# Design review: a minibinder against a Bacteroidia stress responsive alpha/beta barrel protein

The target was a stress responsive alpha/beta barrel protein from Bacteroidia, or possibly one domain of it: MIKHIVLFKFKEDLPAAEKKSKSEKIKAELEGLINKVETLRKMEVGININPDEDYDLSLVSEFDNMEGLKAYAVHPDHVKAGAGIREILEKRACVDYEV

The starting design was a 64-residue minibinder with three helices: GEELSEEEREMKAMMVEEAIEFLDFGKKRYKGDEEAKEFFEEMKEMVKNMSLEELRDFLDIIFI

Here is the predicted structure of the unmutated complex.
Amino acid sequence: MIKHIVLFKFKEDLPAAEKKSKSEKIKAELEGLINKVETLRKMEVGININPDEDYDLSLVSEFDNMEGLKAYAVHPDHVKAGAGIREILEKRACVDYEV
Amino acid sequence: GEELSEEEREMKAMMVEEAIEFLDFGKKRYKGDEEAKEFFEEMKEMVKNMSLEELRDFLDIIFI
Repeated sequence: MIKHIVLFKFKEDLPAAEKKSKSEKIKAELEGLINKVETLRKMEVGININPDEDYDLSLVSEFDNMEGLKAYAVHPDHVKAGAGIREILEKRACVDYEV
Repeated sequence: GEELSEEEREMKAMMVEEAIEFLDFGKKRYKGDEEAKEFFEEMKEMVKNMSLEELRDFLDIIFI
């Protein structure tokens, strides 16, 4: 089993109300991939509630193996969702590990 | 830009090749899905015409 975890920080100039609405839309879109990507075993998107922390969203996902992760990465619906996120993204951090 | 150094042109060529390889993997993985096939073919043409910055953004997407 592979855990794929990503943290997202939105651009500094994004207004707080827009951060909130984009976070909710991104959460719904990414979590919806569970119904579209057959190799995606688990998907959870968390919205940061702690104003003292810098990152805005987390993505926690699970796959059987690295081939399953690659199939997710290249899936058209994932690529489309990613393009929307990238437009407002300042930075991300990612880790992949076995469980 | 249109005024890329030799180093930047080489980097861009490597990034285009990496993007094409990723998209060809997708085309094989989702063989039989006609909509996916069209998406991958369109993306392969798009990446050939992207700027260096656009290519970097595209490759960053695949790790979301």

The site combined a largely helical stretch of the target, from E67 to R86, with strand residues H4, V6, F8 and R92 and loop residues such as E38 and L89. All structures and outcomes described here were computed predictions, and none was tested by experiment. Each mutant was built on, and compared with, the working design, meaning the best design up to that point. Substitutions always refer to the binder.

## The target's G82–R86 surface and neighboring strands

G26N/I61K changed binder G26, which only grazed target V74, and I61 in helix 3, which lay against target V79, G82, A83 and R86. The pair was predicted to be strongly deleterious. The mutant could not be placed reliably on the target. A lysine charge on a largely nonpolar patch next to R86 was a plausible cause, although the added side chain at position 26 may also have contributed.

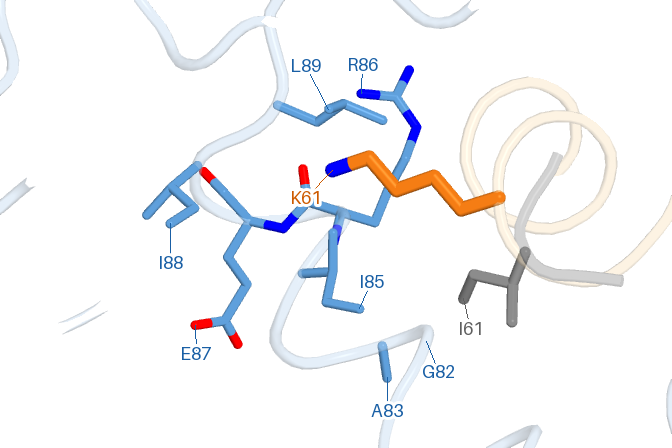
I61K, with the mutant laid onto the earlier design's pose, showing the old side chain in gray, the new one in orange, and target residues including G82, A83, I85 and R86 in blue. Throughout, dashed lines are the polar contacts of just the one model drawn; the description keeps to bonds found in a majority of the models.

I61Y/I64N replaced the same isoleucine together with the binder's C-terminal I64, which touched target F8, G82 and I85 and hydrogen bonded through its backbone to Y72 and H78. This mutant was predicted to bind more weakly. Y61 retained only target R86. N64 kept F8 and the backbone bonds and added a hydrogen bond to target R92, but binder D57 and D60 lost their salt bridges to R86. The new polar contact apparently did not make up for these losses and the thinner packing.

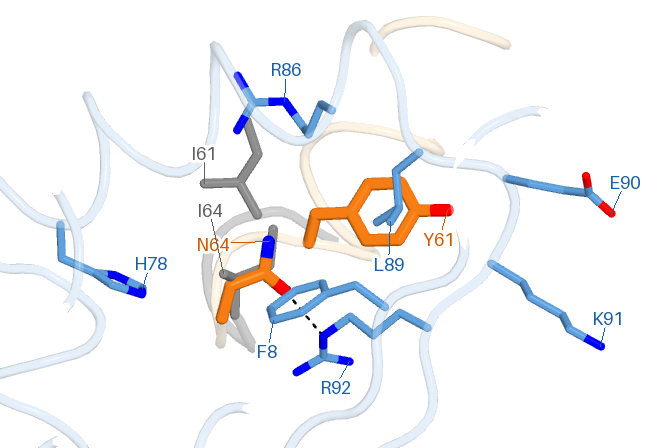
I61Y and I64N near target F8, H78, R86 and R92.

## Binder helix 1 and the target's E67–P76 stretch

Y30Q replaced a binder tyrosine that hydrogen bonded to the backbone of target A71 and leaned on H75. It was expected to reduce affinity greatly, and no dependable binding mode emerged. Glutamine can also donate a hydrogen bond, so the reach and flat surface of the tyrosine probably mattered.

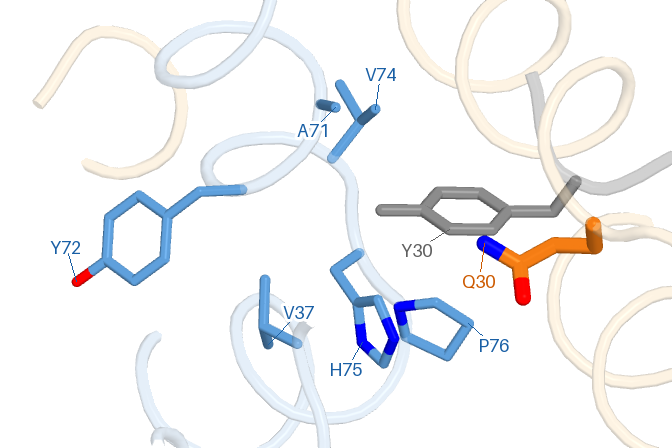
Y30Q beside target A71, V74, H75 and P76.

Next door, R29G removed a side chain that formed a salt bridge with target E38 and rested on A71. The substitution was predicted to destabilize the complex severely, leaving the binder's position uncertain. Loss of the charge pair was a likely reason, and glycine may also have loosened the end of helix 1.

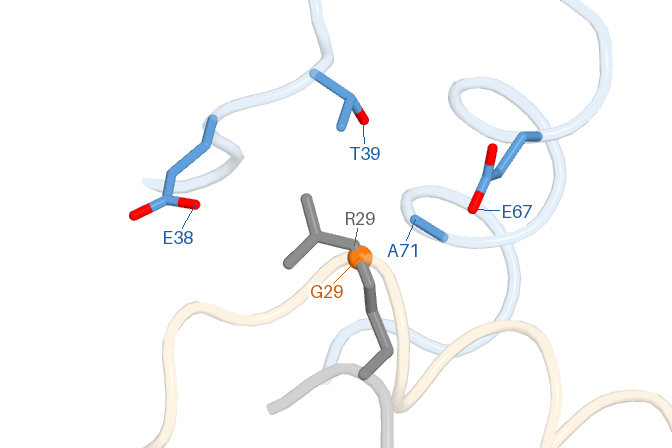
R29G with target E38, T39, E67 and A71.

F25D put an acid in place of a ring that covered target K70 and V74. It was predicted to impair binding. D25 made only marginal contact with V74, and binder R29 picked up target K70 while losing its salt bridge to E38. Aspartate was probably too short and polar to cover the valine and the aliphatic stem of the lysine.

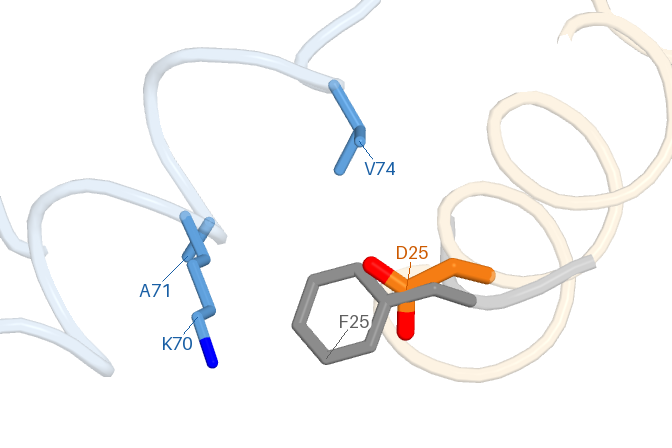
F25D facing target K70, A71 and V74.

F22M/F25Y/I64S altered both ends of the interface. Binder F22 had touched target A73 and V74, F25 had covered K70 and V74, and I64 had sat against F8, G82 and I85. The combination was predicted to improve binding and became the working design.

M22 stayed on target V74, while Y25 preserved the ring's packing and added a hydrogen bond to E67. S64 lay against target V6 and F8, bonded to H4 and Y72 through its backbone, and also hydrogen bonded to R92. The backbone of binder D60 engaged R92 too, although D57 and D60 gave up their salt bridges to target R86. The added hydroxyl at position 25 and a small terminus fitted against the strands could each have helped, but neither was tested alone.

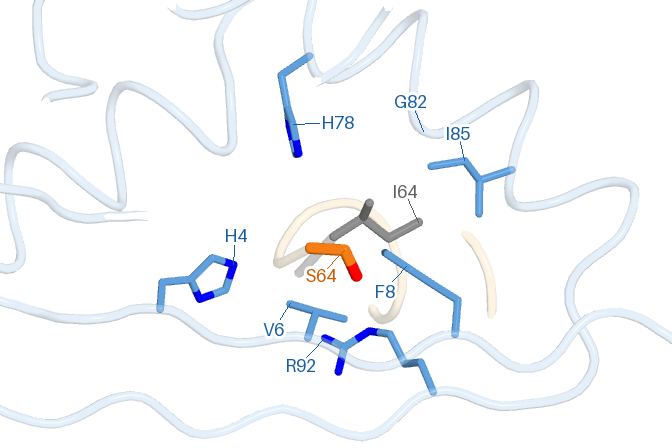
I64S among target H4, V6, F8 and R92.

G26I/R29Y enlarged the binder glycine near target V74 and replaced the arginine, which now paired with both E38 and E67 of the target and lay on A71. A large loss of affinity was predicted, with no well-defined complex. As with R29G, removing the positive charge beside the target's acids offered an explanation, though crowding by I26 was also possible.

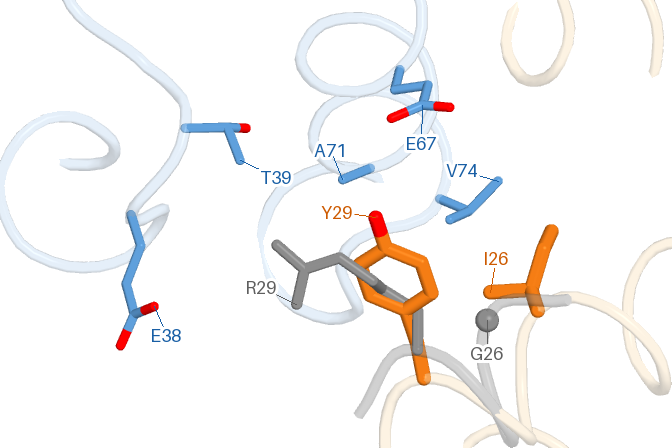
G26I and R29Y near target E38, E67, A71 and V74.

## Binder helix 3 along target R86 and R92

E3N/I61V changed a binder loop residue with no persistent target contact and shortened the isoleucine lying on target G82, I85 and R86. The mutant was predicted to bind more tightly, and both substitutions were carried forward. V61 kept the same partners, N3 remained unengaged, and binder F58 gained contact with target R86. Valine may have let helix 3 settle more comfortably, but its effect was not separated from that of E3N.

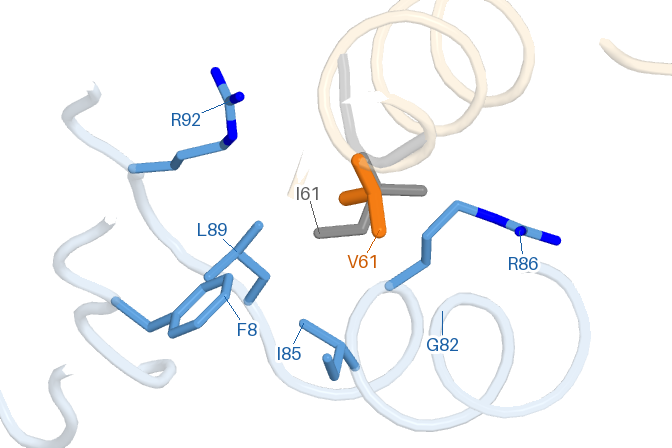
I61V against target G82, I85, R86 and L89.

D57F exchanged an aspartate resting on target R86 for an aromatic ring. It was predicted to be deleterious. F57 still touched R86, but binder F58 no longer did, and binder Y30 lost contact with target V74 and P76. The bulky ring may have displaced the binder enough to disturb packing some distance away.

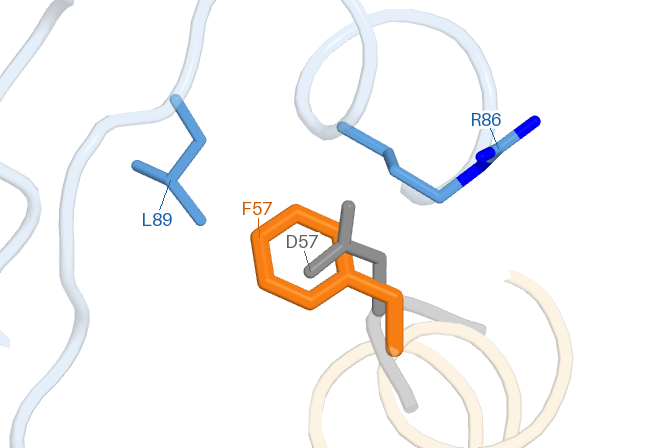
D57F next to target R86 and L89.

Y30R/F58I/F63E replaced three aromatic residues. Binder Y30 had bonded to the backbone of target A71 and covered V74, H75 and P76, F58 had touched R86, and the backbone of F63 had bonded to R92. Together the substitutions were predicted to impair binding severely, and the mutant found no convincing placement. Given the result for Y30Q, losing the tyrosine could have been sufficient, though the other changes may have added to it.

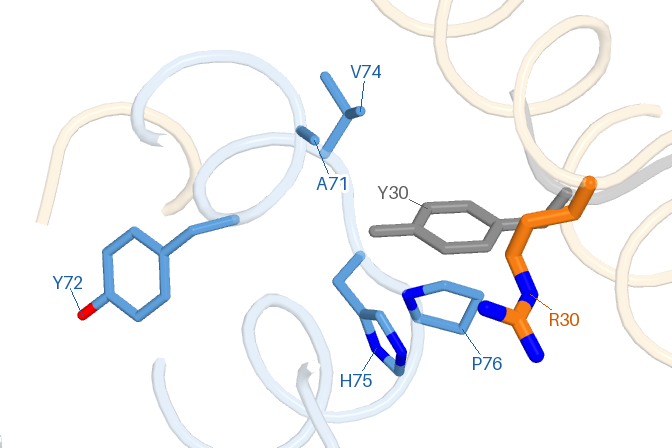
Y30R with target A71, V74, H75 and P76.

F39I/F63S/S64D changed the helix 2 ring that spanned target P76, V79 and K80, along with F63, bonded through its backbone to target R92, and S64, which engaged H4, V6, F8, Y72 and R92. This set was expected to reduce affinity. D64 formed a salt bridge with R92 and the S63 backbone bonded to H4, but I39 scarcely reached the ring's former partners. Binder Y25 and R29 also lost their links to target E67. The terminal salt bridge seemed insufficient to offset the poorer fit of helices 1 and 2.

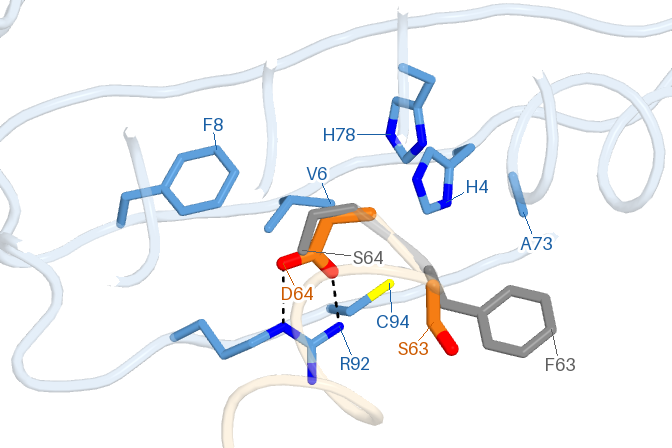
F63S and S64D near target H4, V6, F8 and R92.

Y30F/F58V/D60P removed the hydroxyl from the tyrosine bonded to target A71, shrank the residue on target R86, and replaced an aspartate that held target R92 by a salt bridge and a backbone bond. The mutant was predicted to bind far more weakly. F30 kept target H75 and P76 but lost V74 and the A71 bond. V58 still reached R86 and P60 retained the backbone bond, but the salt bridge disappeared, as did binder F63's bond to R92 and S64's contact with target F8. Both the missing hydroxyl and distortion of helix 3 by proline were plausible causes.

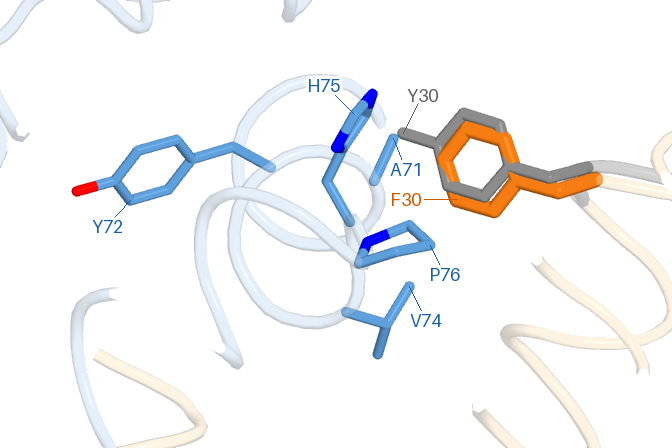
Y30F alongside target A71, V74, H75 and P76.

## Binder helices 2 and 3 across target V74–L89

I62A trimmed a helix 3 side chain that rested on target V79. The change was predicted to destabilize the complex. A62 lost V79 and only brushed target A73 and H78, suggesting that alanine left nonpolar space unfilled in the middle of the interface.

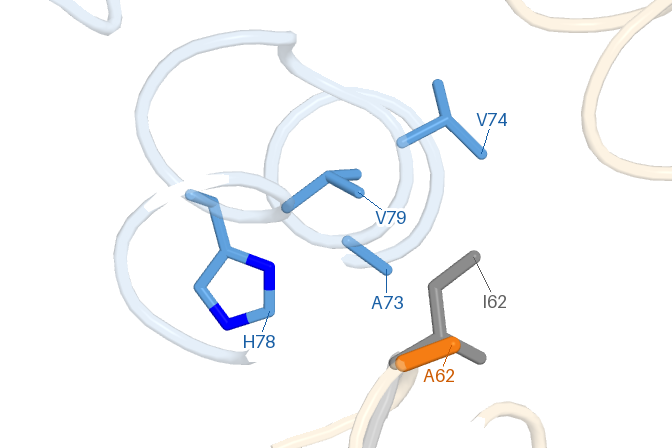
I62A opposite target A73, V74, H78 and V79.

M22F/Y25R/F39L changed binder M22, then touching target K70; Y25, which bonded to E67 and covered K70 and V74; and F39, on P76, V79 and K80. Affinity was expected to fall sharply. No reliable arrangement was obtained, so contacts could not identify the cause. F22 had been tolerated in the starting design, which made the loss of the rings at 25 and 39 the likelier explanation.

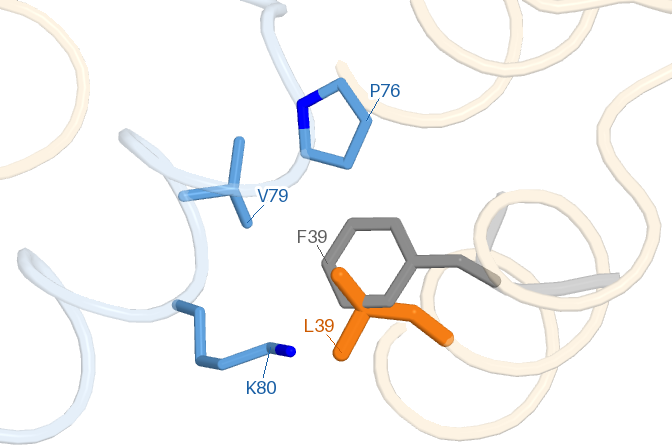
F39L over target P76, V79 and K80.

D57N converted the aspartate lying against target R86 to its neutral amide. It was predicted to be beneficial and entered the working design. N57 kept that contact, hydrogen bonded to the R86 backbone and reached target L89, although binder D60 lost its salt bridge to target R92. Unlike aspartate or phenylalanine, asparagine has a side chain that can donate a hydrogen bond to a backbone carbonyl, which probably explained the preference.

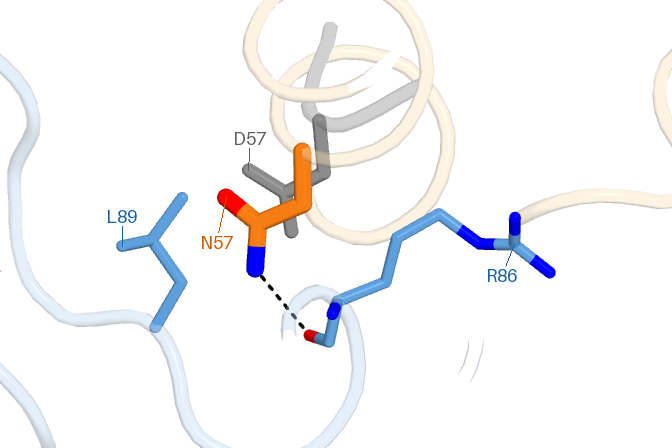
D57N next to target R86 and L89.

D33M/F40Y/F63N changed a binder loop residue with no lasting target contact, a helix 2 ring on target V74 and P76, and a residue whose backbone bonded to target R92. The three were predicted to stabilize the complex and were all retained. Y40 hydrogen bonded to the V74 backbone while staying on P76. M33 lightly touched target H75 and P76, and N63 preserved the R92 bond. Binder Y30 gained packing against target A71, while M22 left K70. The new hydroxyl bond was an attractive explanation, but no mutant isolated it.

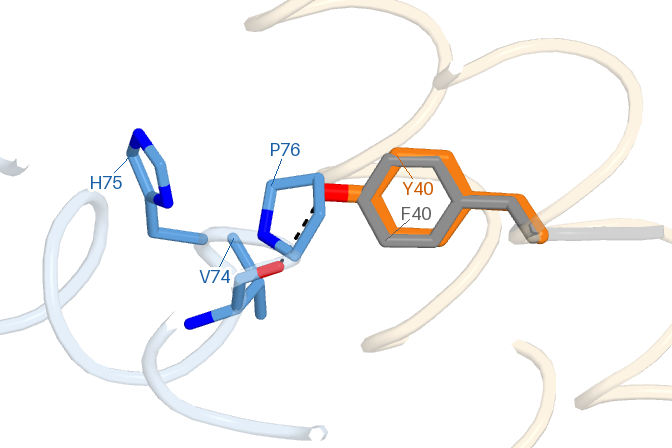
F40Y beside target V74, H75 and P76.

## The binder's C terminus and the interface rim

Y30H/D60F/S64W replaced the tyrosine on target A71 and V74–P76, the aspartate on target R92, and the terminal serine among target H4, V6, F8, Y72 and R92. The combination was predicted to be highly deleterious. H30 reproduced the tyrosine's contacts, and F60 kept R92 while adding target L89. W64, however, lost F8, Y72 and R92, and binder N63 lost its R92 bond too. This pattern suggested that tryptophan was too large for the terminal site, without excluding costs from the other substitutions.

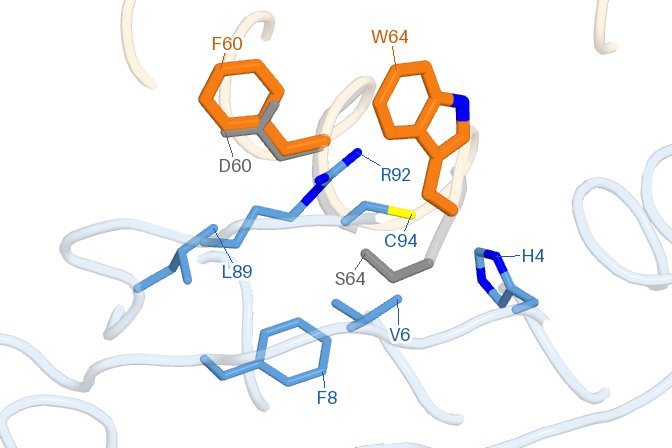
D60F and S64W among target H4, V6, F8, L89 and R92.

E34A/M43E/E53R changed binder E34, which had no consistent partner; M43, which lay on target V79; and E53, which skimmed target K11. The predicted effect was roughly neutral, and the working design was left unchanged. A34 stayed clear of the target, E43 made only faint contact with V79, and R53 just reached target L89 and E90. Binder M33 gained packing on target H75. These positions appeared tolerant, although opposing effects could have cancelled.

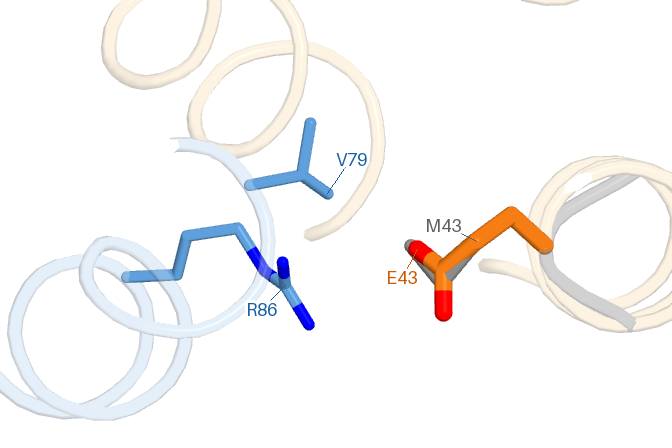
M43E with target V79 and R86.

Y25V/Y40S/S64L removed the tyrosines bonded to target E67 and the V74 backbone, and enlarged the serine seated against the target's strands. The mutant was predicted to bind much more weakly. V25 retained only V74, S40 had no regular contact, and L64 moved from the strands to target L69, K70 and A73. Binder M46 and M50 now met target R86, indicating a shifted binding mode, probably because several anchors had been changed at once.

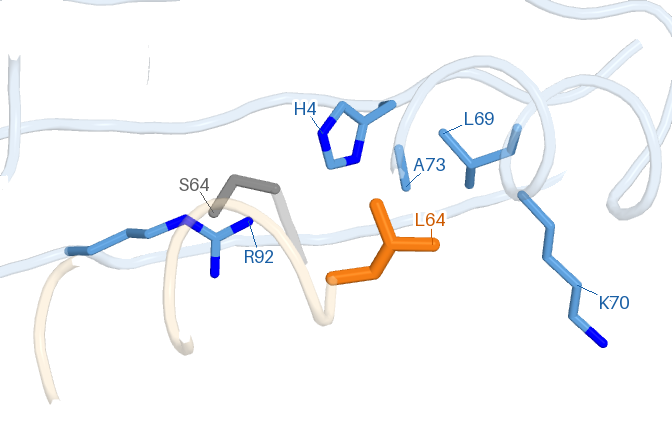
S64L, with the old binder laid onto the new pose, near target H4, L69, K70, A73 and R92.

## The interface as a whole

The best design carried E3N/F22M/F25Y/D33M/F40Y/D57N/I61V/F63N/I64S and was predicted to bind far more tightly than the starting design, with a confidently modelled interface.

Its sequence was: GENLSEEEREMKAMMVEEAIEMLDYGKKRYKGMEEAKEFYEEMKEMVKNMSLEELRNFLDVINS

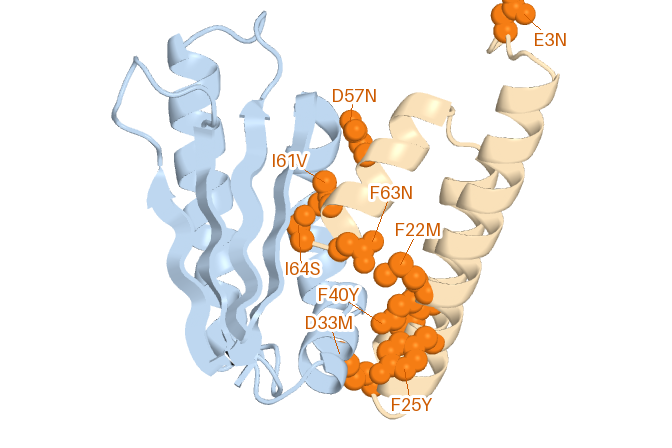
The whole final complex, with the target in pale blue, the binder in pale orange, and side chains that differ from the start as orange spheres.

Along the target's E67–K80 stretch, the predictions favored aromatic binder residues, particularly tyrosines that combined packing with a hydrogen bond: Y25 to target E67, Y30 to the A71 backbone and Y40 to the V74 backbone. They also favored arginine at 29 facing target E38 and E67, phenylalanine at 39 over P76, V79 and K80, and a substantial aliphatic side chain at 62 on V79.

Toward target R86 and the strands, the preferred binder residues were compact: asparagine at 57 for the R86 backbone, valine at 61 against G82 and I85, and serine at 64 beside H4, V6 and F8. The binder's backbone at 60 and 63 held target R92. Single substitutions supported the ring at 25 and the choices at 29, 30, 57 and 62, whereas the other preferences were inferred from combined changes.

The predictions argued against replacing binder R29 or Y30, removing the rings at 25, 39 or 40, or shortening I62. Mutants with larger residues at 26, phenylalanine at 57, proline at 60, lysine or tyrosine at 61, or tryptophan or leucine at 64 also fared poorly. Salt bridges from helix 3 to target R86 and R92 appeared dispensable, since designs predicted to bind more tightly gave them up while gaining hydrogen bonds and packing.